Researcher: The target is a CdiI immunity protein domain-containing protein: MKIPPYFQRASEGFYQGALEYGGHTVEDCVGFGVGSVPQSQCPTLLEWLDFLIASPPEVVAEAWSSLRCEYDWEDPEFIRDILRQMRELCAHRVATGGGGMPG

The starting nanobody, numbered sequentially along its chain, is: QVQLVESGGGVVQAGGSLRLSCAASGSISSSDVMAWYRQAPGNVRRLVAAISGSGSLTNYEDSVRGRFTISRDNAENTVSLQMNSLKPEDTAIYYCNVNRTPRGSGGIVSSWGQGTQVTVSS

Predicted complex (target, then binder):
Amino acid sequence: MKIPPYFQRASEGFYQGALEYGGHTVEDCVGFGVGSVPQSQCPTLLEWLDFLIASPPEVVAEAWSSLRCEYDWEDPEFIRDILRQMRELCAHRVATGGGGMPG
Amino acid sequence: QVQLVESGGGVVQAGGSLRLSCAASGSISSSDVMAWYRQAPGNVRRLVAAISGSGSLTNYEDSVRGRFTISRDNAENTVSLQMNSLKPEDTAIYYCNVNRTPRGSGGIVSSWGQGTQVTVSS
């Protein structure tokens, strides 16, 4: 599947060792990745996330497996939960105009 | 409740074409994802193609890529599948599907049509 650059960038919050050694939660990693996406790209990222979240499980799994991500999850429902967290933060950034990174 | 009605199935010779159509009634938003699945005898139901609410994003199973085209008409609340260069392996019941995402990150709500038979004879 063709992966938009802003989706690849959003996934990079899940860097090698972030969960095991970095002391970070999934929510932290979502924040790192989505927070690094340029504000001008957030509306487009939101459209992409809405598509994937509502997609059949095969599409969800294919999209995630197409990323260059150290966390190569395979369960579509687990991946969909990650995408929902990304979507929530992305929608917030769209609505607020992308203020400073939340703490 | 969403109702989905497929049409356009039938019997066609290998190399032929068919166009499936699925009409949706009830509460469907233009942001909802629509898809076609198929189930061959003795097999599980498998994804054929999916299309975003705007129609701008699509996905196809590898075996149909380049032969099948999914399209969507939001004014008519329909999704279509143009099937070209049909092979006997495409013989299956084809199902229309819509997935809706409730506001506020709720789960997915899926609706299915009754299916339409496509038979490709050699």

Modeller: None of these binders has been made or assayed, so every structure and binding effect is a prediction.

Researcher: What happens with Thr101 to Met, Gly107 to Trp and Ile108 to Gln in the binder's CDR3?

Modeller: Predicted affinity falls. Ile108 originally rests against the target's Ala54 and Arg80, while the other two only graze the surface. The candidate has no reliable pose, and no single mutation can be blamed.

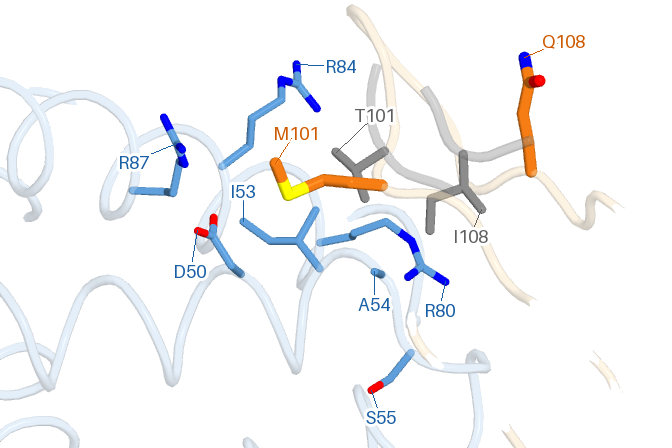
Ile108 to Gln and Thr101 to Met near target Ala54 and Arg80, with old side chains gray, new ones orange and target residues blue. The close-ups each come from a single predicted structure, whose polar contacts are dashed; the text goes by what most predictions agree on, which may be fewer bonds.

Researcher: And Val33 to Ile, in CDR1?

Modeller: It is far inferior by the score. Val33 sits against target Phe51 and Ala54, and with Ile no dependable pose emerges. The space may be too tight for an extra carbon.

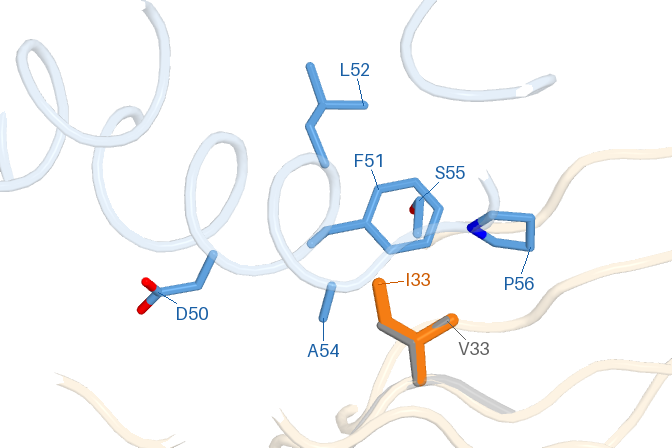
Val33 to Ile, overlaid on the earlier pose, beside target Phe51 and Ala54.

Researcher: What about Leu57 to Met in CDR2, with Asn99 to Met and Ser105 to Tyr in CDR3?

Modeller: The combination is computed to be strongly unfavorable. Leu57 normally contacts target Trp48 and Phe51, Asn99 hydrogen-bonds to the target's Ala54 backbone, and Ser105 has no steady partner. Met cannot replace that bond, but without a credible pose the cause stays open.

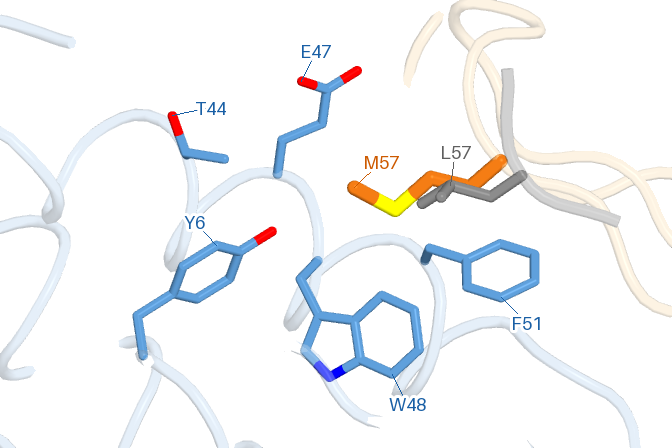
Leu57 to Met near target Trp48 and Phe51.

Researcher: How does Leu57 to Phe fare?

Modeller: Predicted affinity rises, and this becomes the current lead. Phe keeps the contacts with target Trp48 and Phe51 and adds Glu47. Its broad ring probably covers this aromatic patch more fully than Leu does.

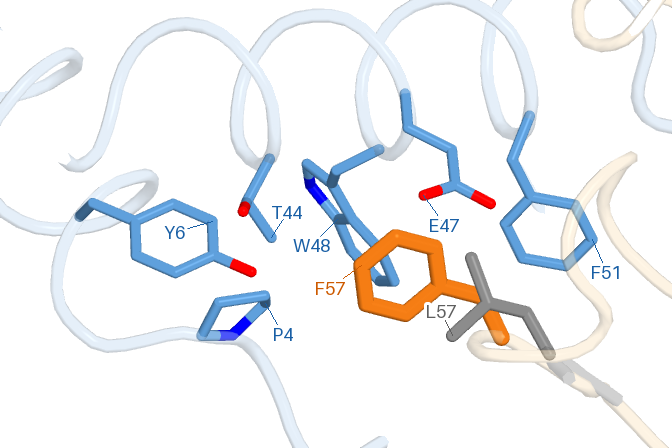
Leu57 to Phe beside target Glu47, Trp48 and Phe51.

Researcher: And Phe57 to Val?

Modeller: Predicted affinity falls sharply. The ring that lies against target Glu47, Trp48 and Phe51 is gone, and the binder cannot be placed with confidence. Val is hydrophobic too, but likely too short to reach.

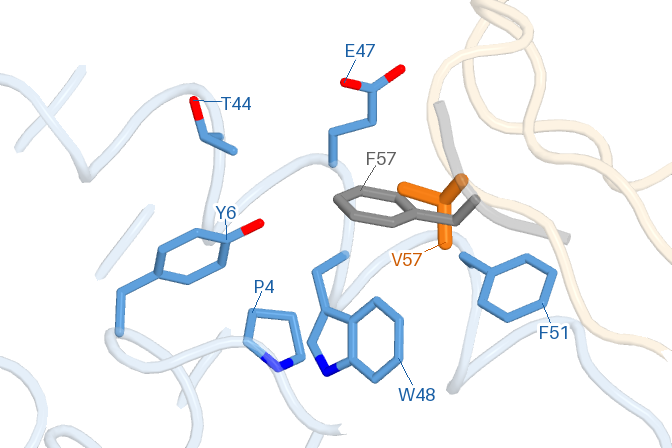
Phe57 to Val near target Glu47, Trp48 and Phe51.

Researcher: What of Ser31 to Thr, Thr58 to Ala and Ile108 to Arg, one in each CDR?

Modeller: The candidate is about level with the current lead. Position 31 trades packing on target Asp50 for a glancing touch on Ala54, and position 58 still grazes target Phe51. Arg108 leaves target Ala54 and sits near the like-charged Arg80.

Elsewhere, binder Ser56 gains a hydrogen bond to target Glu47, and binder Arg65 a salt bridge to target Glu62, although binder Asp62 also nears that acid. The binder loses Leu47's packing on target Pro56 and Asn99's hydrogen bond. Gains and losses may cancel.

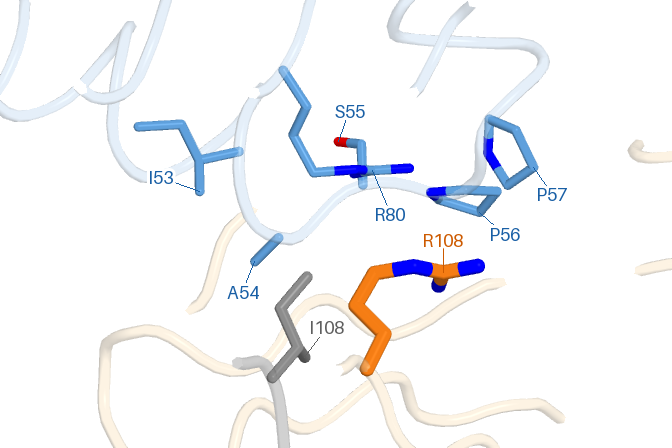
Ile108 to Arg near target Ala54 and Arg80.

Researcher: Suppose CDR2 takes Gly53 to Lys, Gly55 to Lys and Phe57 to Val.

Modeller: That is far inferior by the score. Both glycines lightly touch target Glu47, but there is no trustworthy pose to show whether lysines could pair with it. Val57 is already very costly alone, so their effect is unknown.

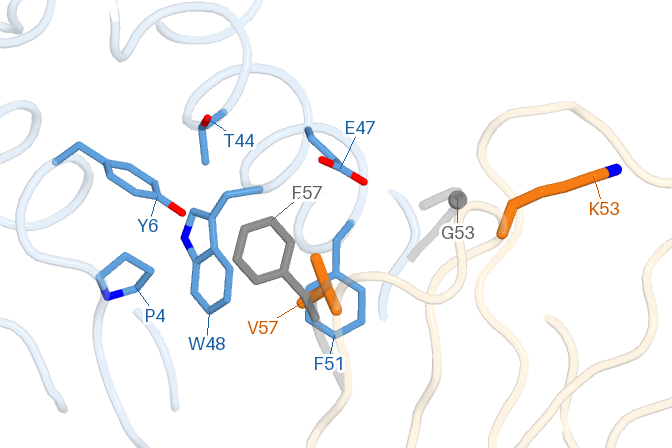
Phe57 to Val and Gly53 to Lys near target Glu47 and Trp48.

Researcher: And Val33 to Asn, Phe57 to Asn and Asn59 to Met?

Modeller: Predicted affinity falls steeply. No convincing pose remains. Val33 and Phe57 both lean on target Phe51, so polar amides plausibly strip away its hydrophobic cover. Replacing Asn59, which meets target Met1 and Val59, may also contribute.

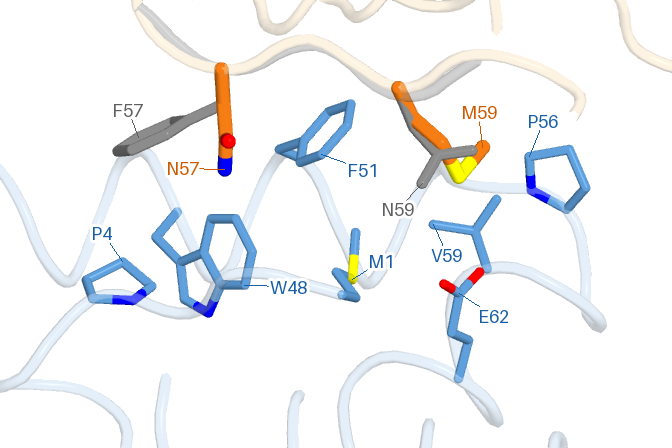
Phe57 to Asn and Asn59 to Met, overlaid on the earlier pose, near target Trp48, Phe51 and Val59.

Researcher: What does Phe57 to Tyr do?

Modeller: Predicted affinity is essentially unchanged, so Phe stays. Tyr meets the same target Glu47, Trp48 and Phe51, and binder Ser56 gains a hydrogen bond to Glu47. The ring seems to be what matters, with the hydroxyl tolerated.

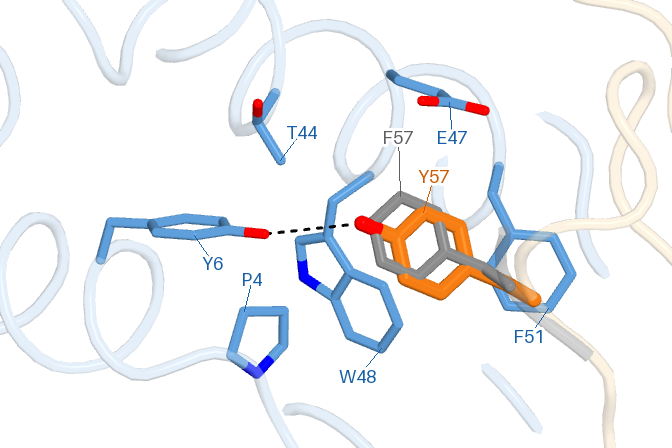
Phe57 to Tyr beside target Glu47, Trp48 and Phe51.

Researcher: And Gly106 to Arg, in CDR3?

Modeller: It is computed to be neutral. The backbone hydrogen bond to target Arg84 persists, and Arg adds packing and a salt bridge with target Glu88. The cost of desolvating and ordering a long side chain may offset that pairing.

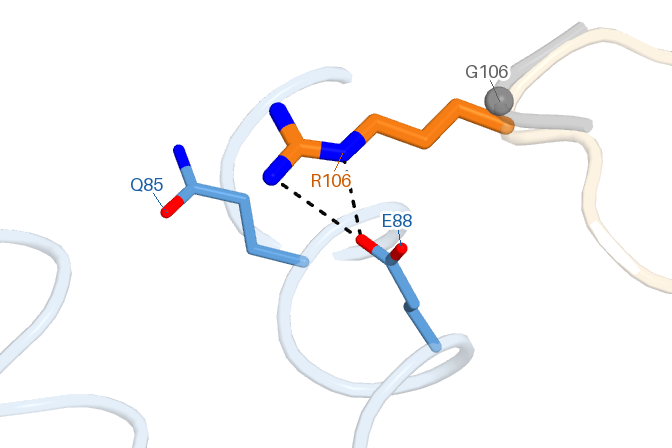
Gly106 to Arg near target Gln85 and Glu88, with the old binder overlaid on the new pose.

Researcher: How about Ile108 to Val?

Modeller: Predicted affinity hardly moves. Packing shifts from target Ala54 to Arg80, and binder Ser56 again bonds to target Glu47. Either branched side chain appears adequate, and Ile is retained.

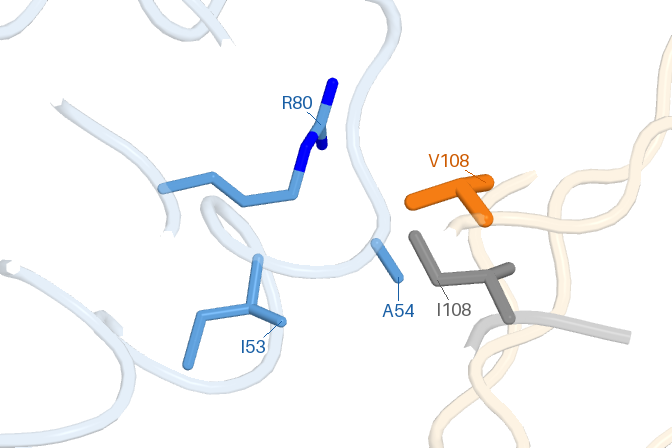
Ile108 to Val near target Ile53, Ala54 and Arg80.

Researcher: What about Asn59 to Met alone, in CDR2?

Modeller: It is inferior by the score. Asn touches target Met1 and Val59, whereas Met keeps only Val59, with no new partner to compensate.

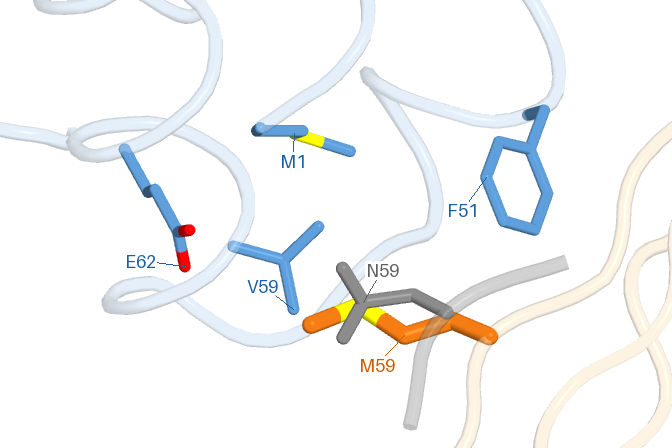
Asn59 to Met near target Met1 and Val59.

Researcher: And Asn59 to Leu?

Modeller: This one roughly ties with the current lead, which keeps Asn. Leu also loses target Met1 and retains Val59, but it reaches Phe51, while binder Ser31 slips off target Asp50. The Phe51 contact may supply the compensation that Met lacks.

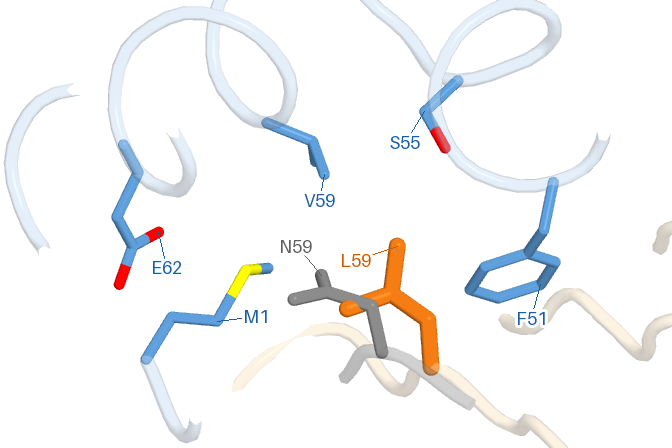
Asn59 to Leu near target Phe51 and Val59.

Researcher: What comes of Gly106 to Asp?

Modeller: Predicted affinity holds steady. The backbone bond to target Arg84 survives again. Since neither charge improves on Gly, the side chain here probably matters little.

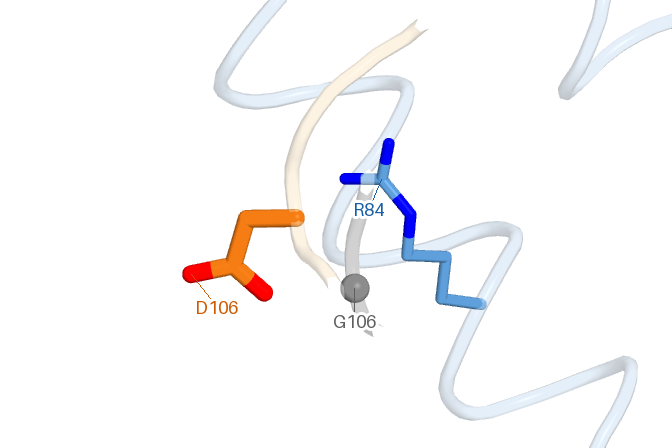
Gly106 to Asp beside target Arg84.

Researcher: And Ala50 to Met, in CDR2?

Modeller: Predicted affinity rises greatly, and Met50 joins Phe57 in the current lead. Ala only brushes target Phe51, while Met packs against both Phe51 and Ser55, probably filling an empty space. Binder Gly53 and Gly104 gain backbone hydrogen bonds to target Glu47 and Glu88, respectively. The benefit comes despite binder Ser31 leaving target Asp50, Asn59 leaving target Val59, and Asn99 losing its hydrogen bond.

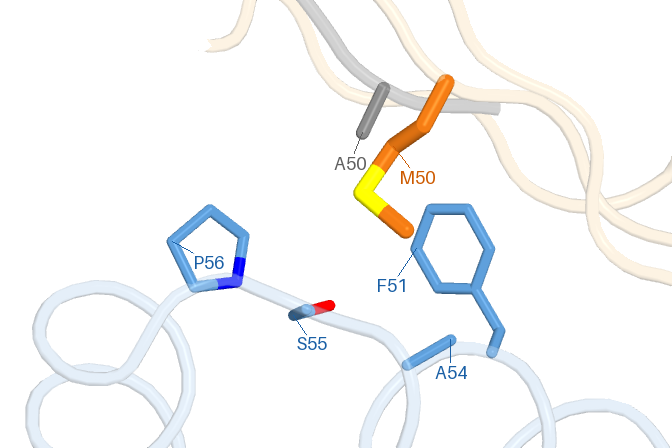
Ala50 to Met beside target Phe51 and Ser55.

Researcher: What about Ser54 to Asn in CDR2, with Thr101 to Val and Pro102 to Leu in CDR3?

Modeller: The candidate is superior by the score, and all three carry forward. Asn54 keeps the backbone bond to target Glu47 but swaps the side-chain bond for packing. Binder Gly55 and Ser56 now bond to Glu47 as Gly53 lets go.

Val101 gives up Thr's backbone bond and packing with target Arg87 to rest on Asp50 and Ile53, the latter a plausible match for a nonpolar side chain. Pro102 skims target Arg87 and Glu88, and Leu skims only Glu88. The mutations arrive together, so none can take the credit alone.

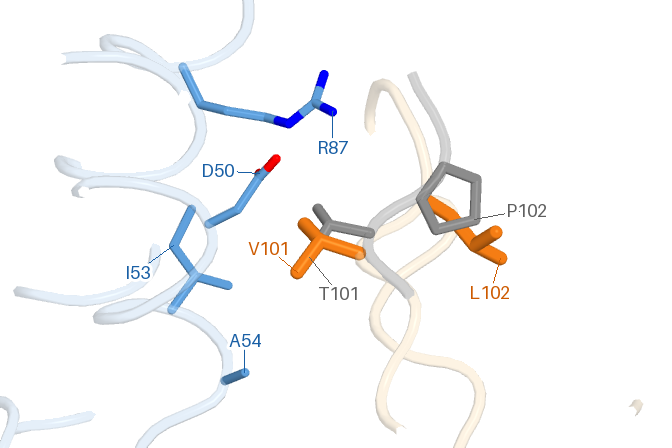
Thr101 to Val and Pro102 to Leu near target Asp50, Ile53 and Arg87.

Researcher: Which design is best overall?

Modeller: The one carrying Met50, Asn54, Phe57, Val101 and Leu102. It is far superior to the start by the score, and its interface is confidently predicted.

Its sequence is: QVQLVESGGGVVQAGGSLRLSCAASGSISSSDVMAWYRQAPGNVRRLVAMISGNGSFTNYEDSVRGRFTISRDNAENTVSLQMNSLKPEDTAIYYCNVNRVLRGSGGIVSSWGQGTQVTVSS

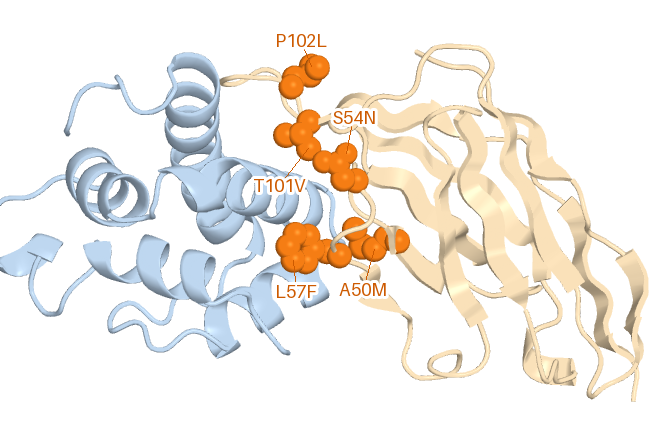
The final complex, with the target pale blue, the binder pale orange and side chains that differ from the start as orange spheres.

Researcher: What does this target want from a binder?

Modeller: The predictions favor close hydrophobic cover around the target's helical Phe51. On the binder, that means an aromatic ring at 57 that also reaches target Trp48, a long nonpolar Met at 50, and a compact Val at 33. They also favor hydrogen bonds from binder Ser52, Asn54, Gly55 and Ser56 to target Glu47, with Val101 and Ile108 against target Ile53.

Binder position 59 accepts Asn or Leu, and charge at 106 brings no computed gain. The predictions argue against shrinking 57 to Val, enlarging 33 to Ile, or placing Met at 59. Less certainly, they also argue against making 33 and 57 polar.